# Shaping a minibinder against LptA

The starting design is a 69-residue minibinder that lays its second strand along a strand of the lipopolysaccharide export protein LptA from Saezia sanguinis. All structures and binding effects here are model predictions, and experiments might show otherwise.

Target: MQTVFSRFFIYAAKQIPVITLLCLMSFSSWAANDDAKQPIHIEADRMQYDNANKVSRFFGNVVASQGSLTIRAAQMDVRQVASGHQLGVAIGSAQHRAYFRQNRDNTNEYIEGEAIRLEYDSRTTTLKLVGDATIRRYRGTELWDQSSGGVITYNDTTSFFTVESGPNSSSASGRMTMVLTPEPND

Starting binder: MEIKLEVPFGKSIDIAERLADYLEENKAGSFIADVEAEKLEDGSEVEIMIFKLSNEKAEEAFLEFLELL

Binder F31, A33 and V35 form backbone hydrogen bonds with target N51, Y49 and M47. Binder D34 makes a salt bridge with target R46, while helix 1 rests against target I10, K14 and Y49.

Each mutant is built on the baseline, the best design so far. Residues belong to the binder unless marked as the target's.

## Mutant 1: E36L

Problem: E36, in strand 2, lies against target R46. Does E36L reduce predicted affinity?

Solution: No, it leaves it about the same. Leucine also packs against target R46, suggesting that the negative charge contributes little.

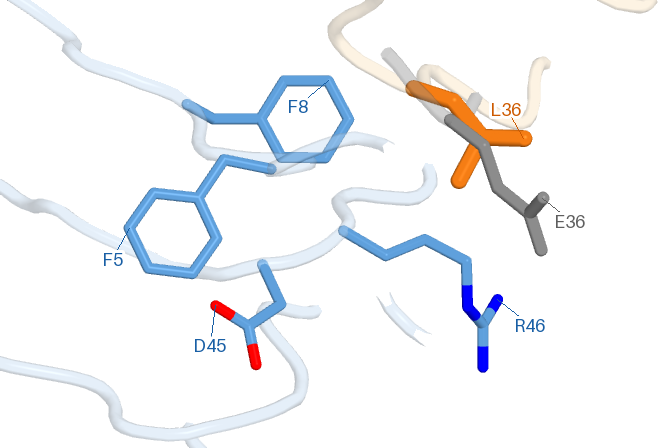
E36L near target F8, D45 and R46, with the old side chain gray, the new one orange and target residues blue. In every panel, a dashed line is a polar contact in that particular model; the description keeps to bonds found in a majority of the models.

## Mutant 2: F31Q

Problem: F31, in strand 2, touches target N51 and bonds to its backbone. Evaluate the effect of F31Q on predicted affinity.

Solution: It decreases sharply, and the binder cannot be placed reliably. Glutamine could make the same backbone bond, so the hydrophobic ring probably supports the interface or the fold.

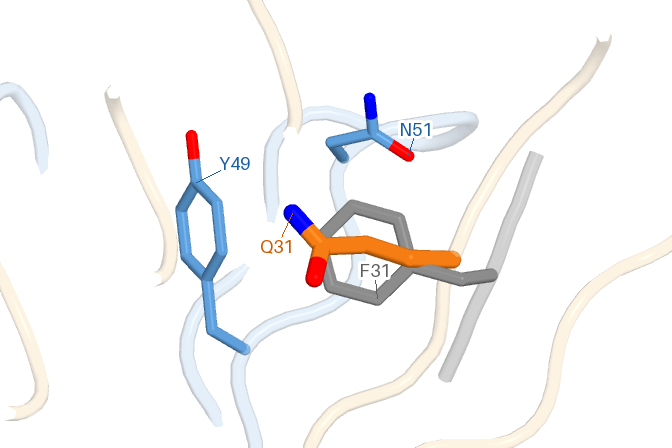
F31Q beside target Y49 and N51.

## Mutant 3: A33V

Problem: A33 pairs with the backbone of target Y49. Is A33V an upgrade for predicted binding?

Solution: Yes, and it becomes the baseline. The backbone bond remains, while A16 loses contact with target Y49. The contacts do not explain the gain, but valine's preference for strands may steady the pairing.

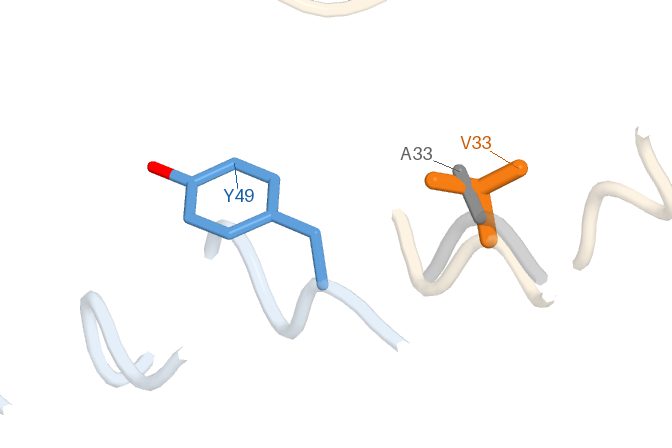
A33V beside target Y49.

## Mutant 4: I13Q, A16I, K39R

Problem: In the new baseline, I13 and A16 in helix 1 and K39 in strand 2 have no stable target contacts. Do I13Q, A16I and K39R disrupt the modelled association?

Solution: No, they promote it, and all three carry forward. Q13 packs against target F9 and hydrogen-bonds to its backbone, I16 reaches target Y49, and R39 hydrogen-bonds to target T3 and touches target V4. Any of these contacts could contribute.

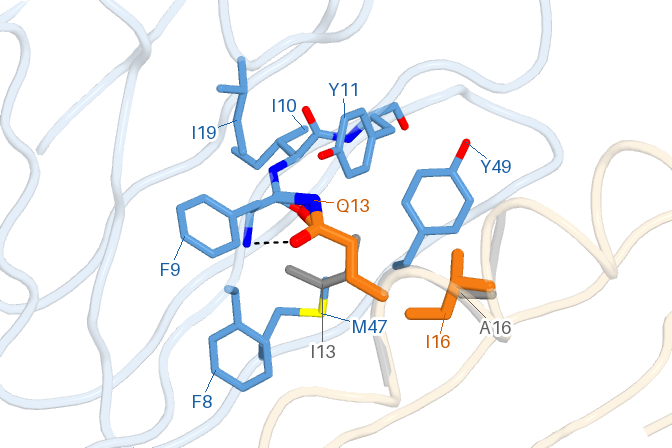
I13Q and A16I near target F9 and Y49, with the old binder laid onto the new pose.

## Mutant 5: A20G, S30D, R39Y

Problem: A20 in helix 1 grazes target N51, loop residue S30 touches target A52, and R39 holds target T3 and V4. Do A20G, S30D and R39Y reduce predicted affinity?

Solution: No, it hardly changes. G20 still grazes target N51, and D30 adds a hydrogen bond to it. Y39 keeps target V4 but loses T3, so gain and loss may cancel.

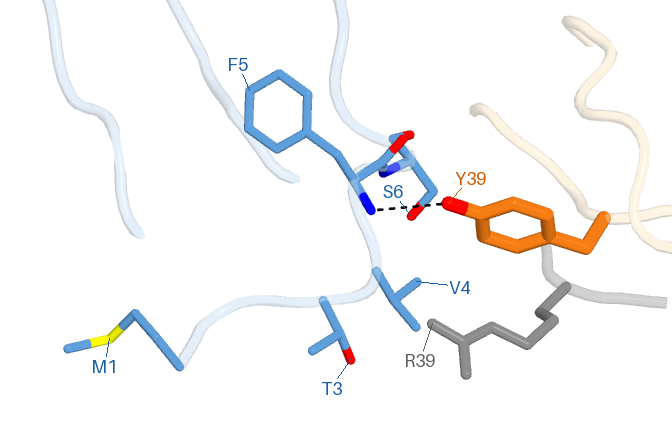
R39Y near target T3 and V4.

## Mutant 6: I32Y, A37T, R39D

Problem: Along strand 2, I32 packs against target Q48 and D50, A37 bonds through its backbone to target S6, and R39 holds target T3 and V4. Evaluate the effect of I32Y, A37T and R39D on predicted affinity.

Solution: It decreases. Y32 gains a hydrogen bond to target Q48, but T37 loses its bond and D39 only brushes target V4 and F5. A looser strand end may outweigh the gain.

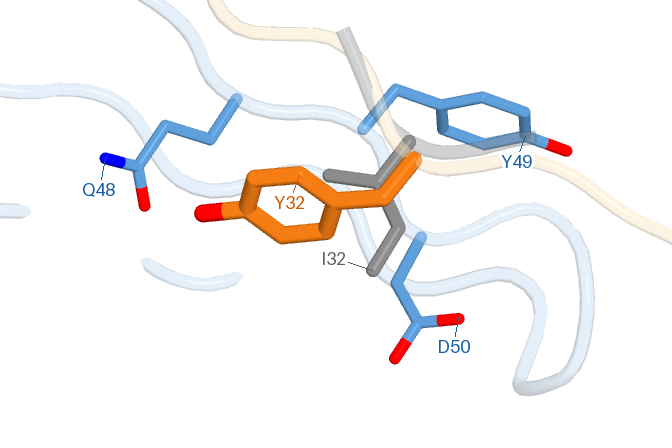
I32Y beside target Q48 and D50.

## Mutant 7: A20N, A37S, R39P

Problem: A20 grazes target N51, while A37 and R39 grip target T3, V4 and S6. Are A20N, A37S and R39P an upgrade for predicted binding?

Solution: No, they are a downgrade. N20 hydrogen-bonds to target N51 and V35 picks up packing with target M47, but S37 and P39 lose stable contact. Again the strand end lets go, perhaps partly because proline suits strands poorly.

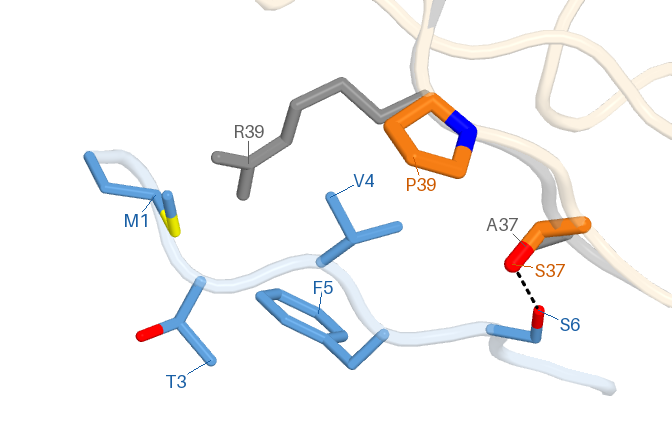
A37S and R39P near target T3, V4 and S6.

## Mutant 8: F9H, Q13N, E17V

Problem: Loop residue F9 touches target F5 and S6, Q13 bonds to target F9, and E17 in helix 1 has no stable partner. Do F9H, Q13N and E17V disrupt the modelled association?

Solution: No, it is essentially unaffected. H9 keeps only target S6, and D34 loses its salt bridge. In possible compensation, N13 preserves the hydrogen bond and adds target F8, while V17 meets target Y11.

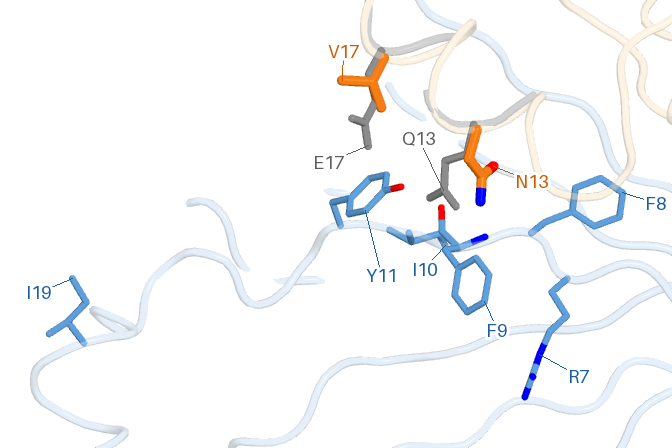
Q13N and E17V near target F8, F9 and Y11.

## Mutant 9: V35K

Problem: V35 packs against target F8 and pairs with the backbone of target M47. Does V35K reduce predicted affinity?

Solution: Yes, it reduces it. Lysine keeps the backbone bond but packs against target M47 in place of F8. A long, charged side chain probably fits this hydrophobic spot poorly.

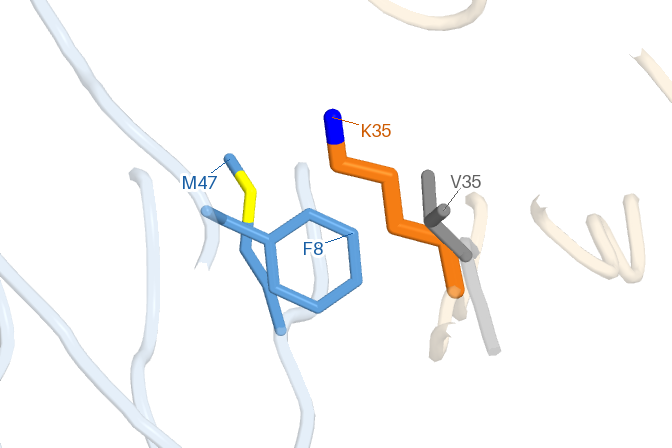
V35K beside target F8 and M47.

## Mutant 10: I16M, F31S, E36S

Problem: I16 touches target Y49, F31 packs against target Y49 and N51, and E36 grazes target S6, D45 and R46. Evaluate the effect of I16M, F31S and E36S on predicted affinity.

Solution: It falls steeply, although M16 adds target M47, E24 gains a salt bridge with target K54, and S36 changes little. S31 keeps its backbone bond but loses the packing. Given mutant 2, the missing ring is the leading suspect.

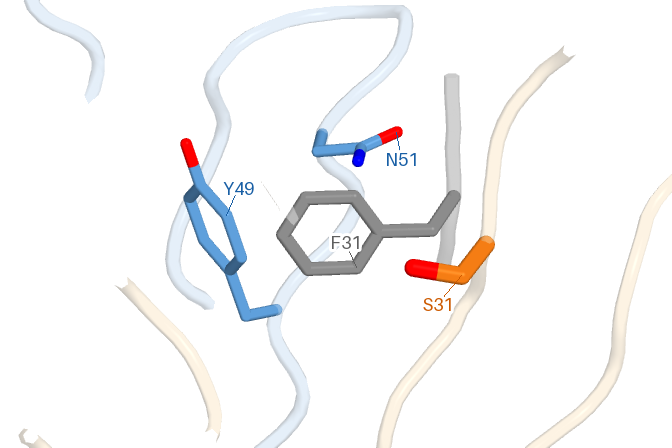
F31S beside target Y49 and N51.

## Mutant 11: S30N

Problem: S30 rests against target A52, just before strand 2. Is S30N an upgrade for predicted binding?

Solution: No, it is a sideways move. N30 keeps that contact and hydrogen-bonds to target N51 as the pose shifts. Such a bond may merely replace one with water.

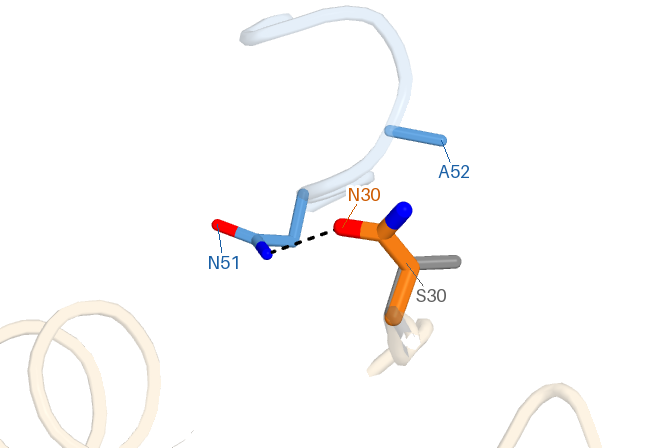
S30N near target N51 and A52, with the old binder laid onto the new pose.

## Mutant 12: V35F

Problem: V35 meets target F8 with its side chain and target M47 with its backbone. Does V35F disrupt the modelled association?

Solution: Yes, severely. The pose shifts and the backbone bond survives, but phenylalanine, like lysine, trades target F8 for M47. Hydrophobicity alone seems insufficient, since the site appears to need a compact side chain.

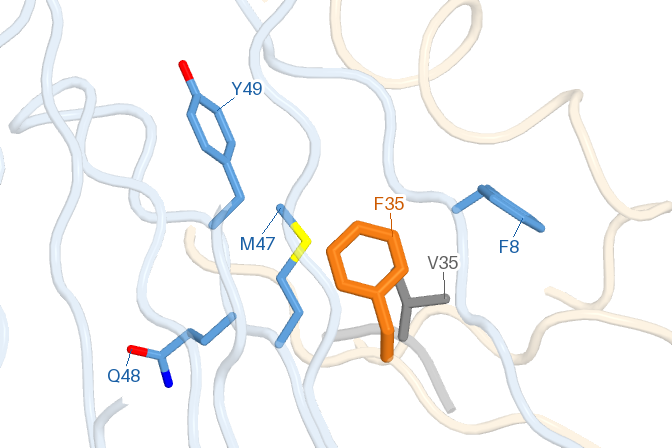
V35F beside target F8 and M47.

## Mutant 13: S30N, D34E, L66K

Problem: S30 touches target A52, D34 bonds to target R46 and Q48, and L66 in helix 2 has no stable target contact. Do S30N, D34E and L66K reduce predicted affinity?

Solution: No, it stays much the same. In a shifted pose, N30 bonds to target N51 and K66 still has no partner. E34 keeps target Q48 but loses the salt bridge, which therefore looks dispensable.

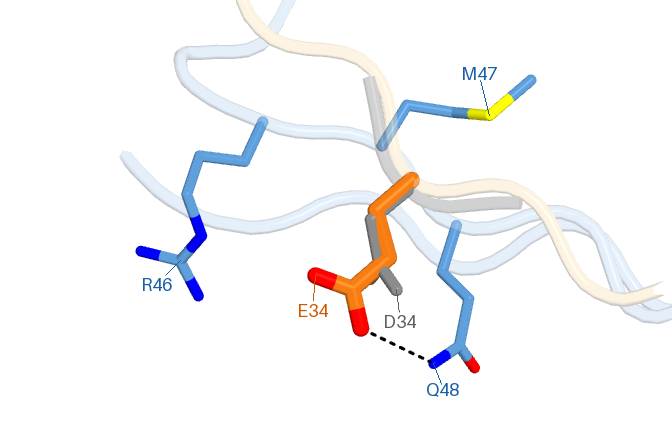
D34E near target R46 and Q48.

## Mutant 14: S12L

Problem: S12, in helix 1, only brushes target F8. Evaluate the effect of S12L on predicted affinity.

Solution: It decreases. Leucine packs against target F8 and E36 meets target R46, but the pose shifts. The extra bulk may push the binder out of a better fit.

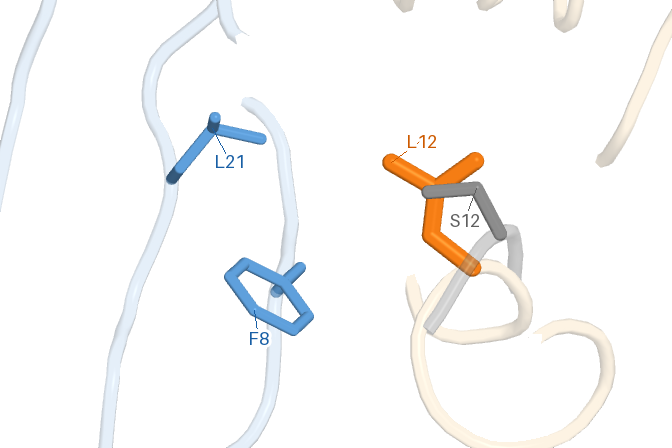
S12L near target F8 and L21, with the old binder laid onto the new pose.

## Mutant 15: E36Y

Problem: E36 lightly touches target S6, D45 and R46. Is E36Y an upgrade for predicted binding?

Solution: No, the two are about level. Tyrosine lies against target R46, as leucine does in mutant 1, suggesting that packing here adds little.

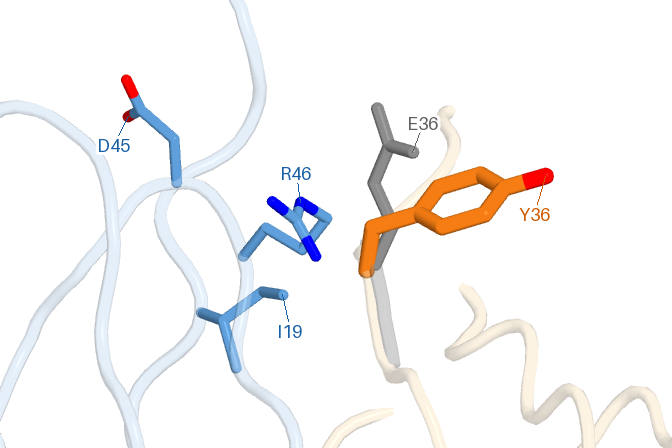
E36Y near target D45 and R46, with the old binder laid onto the new pose.

## Mutant 16: E24Y, S30G, E36D

Problem: E24 in helix 1 has no stable target contact, S30 touches target A52, and E36 grazes target S6, D45 and R46. Do E24Y, S30G and E36D disrupt the modelled association?

Solution: Yes, severely, and no reliable pose emerges. Glycine may loosen the loop before F31, and aspartate favors strands poorly, but the cause cannot be isolated.

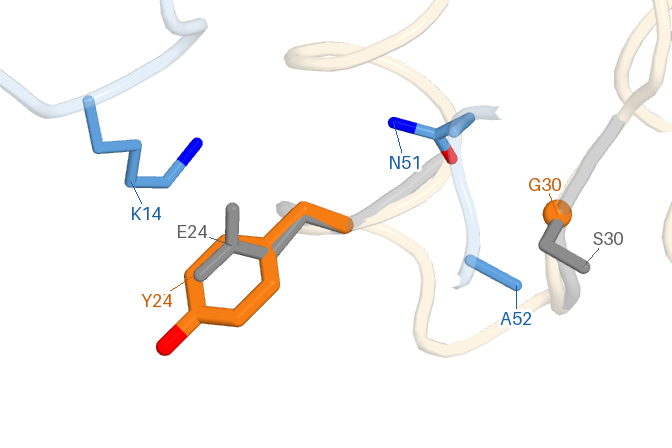
E24Y and S30G with target K14, N51 and A52, the mutant laid onto the earlier design's pose.

## Mutant 17: E45K

Problem: E45, in strand 3, just reaches target V4. Does E45K reduce predicted affinity?

Solution: No, it leaves it roughly as is. K45 has no stable target contact, so this peripheral charge probably matters little. D34 again loses its salt bridge without evident cost.

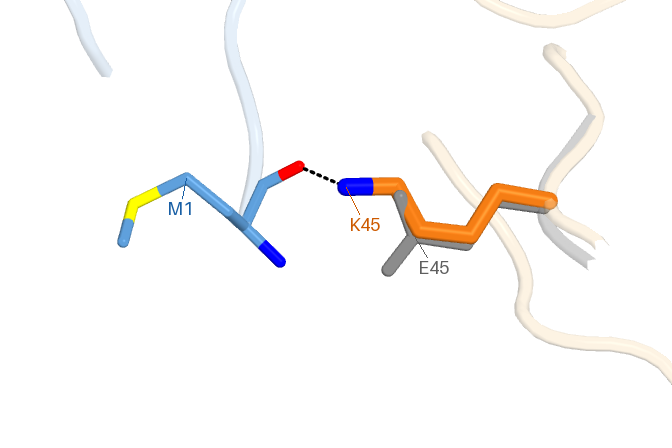
E45K near target M1, with the old binder laid onto the new pose.

## Mutant 18: S30Q, F31Y, D34I

Problem: S30 touches target A52, F31 packs against target Y49 and N51, and D34 bonds to target R46 and Q48. Evaluate the effect of S30Q, F31Y and D34I on predicted affinity.

Solution: It drops sharply, and the binder's placement becomes uncertain. Tyrosine adds a polar hydroxyl at a sensitive position, and isoleucine cannot make aspartate's side-chain bonds. Any of the three mutations could be responsible.

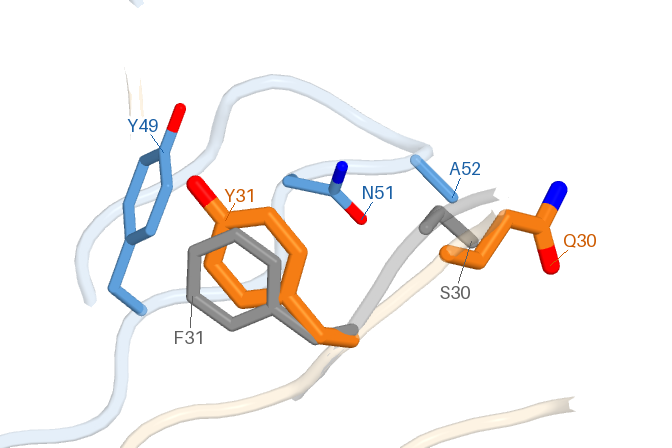
F31Y and S30Q near target Y49, N51 and A52.

## What this target wants

The best design is mutant 4, carrying I13Q, A16I, A33V and K39R. Its interface is modelled with confidence, and its predicted binding is far better than the starting design's.

Final binder: MEIKLEVPFGKSQDIIERLADYLEENKAGSFIVDVEAERLEDGSEVEIMIFKLSNEKAEEAFLEFLELL

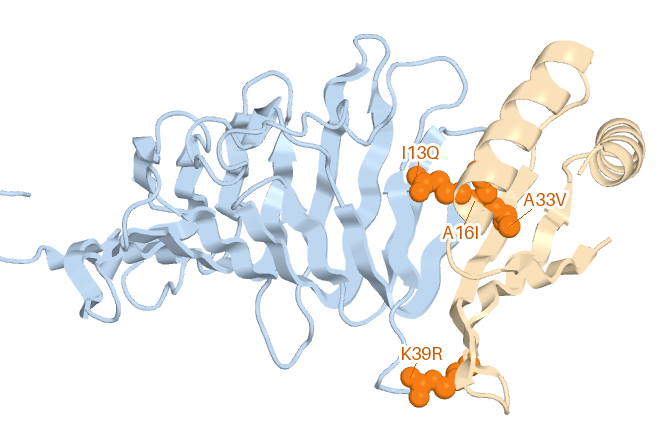
The final complex, with the target pale blue, the binder pale orange and side chains that differ from the start as orange spheres.

The predictions favor a strand that pairs with target M47, Y49 and N51 through binder positions 35, 33 and 31. They prefer phenylalanine at 31, valine over alanine at 33, and compact valine at 35 against target F8.

Around this core, they favor an amide at 13 for the backbone of target F9 and a hydrophobic residue at 16 for target Y49. They also favor A37 and a large side chain at 39, such as arginine, holding target T3, V4 and S6. These preferences come from combined mutations and are less certain. An acid at 34 bonds to target Q48, though its salt bridge seems optional.

Positions 36 and 45 tolerate some change, and extra hydrogen bonds to target N51 bring no evident benefit. The predictions argue against polar replacements for F31, long or bulky residues at 35, added bulk at 12, and mutations that release the far end of strand 2.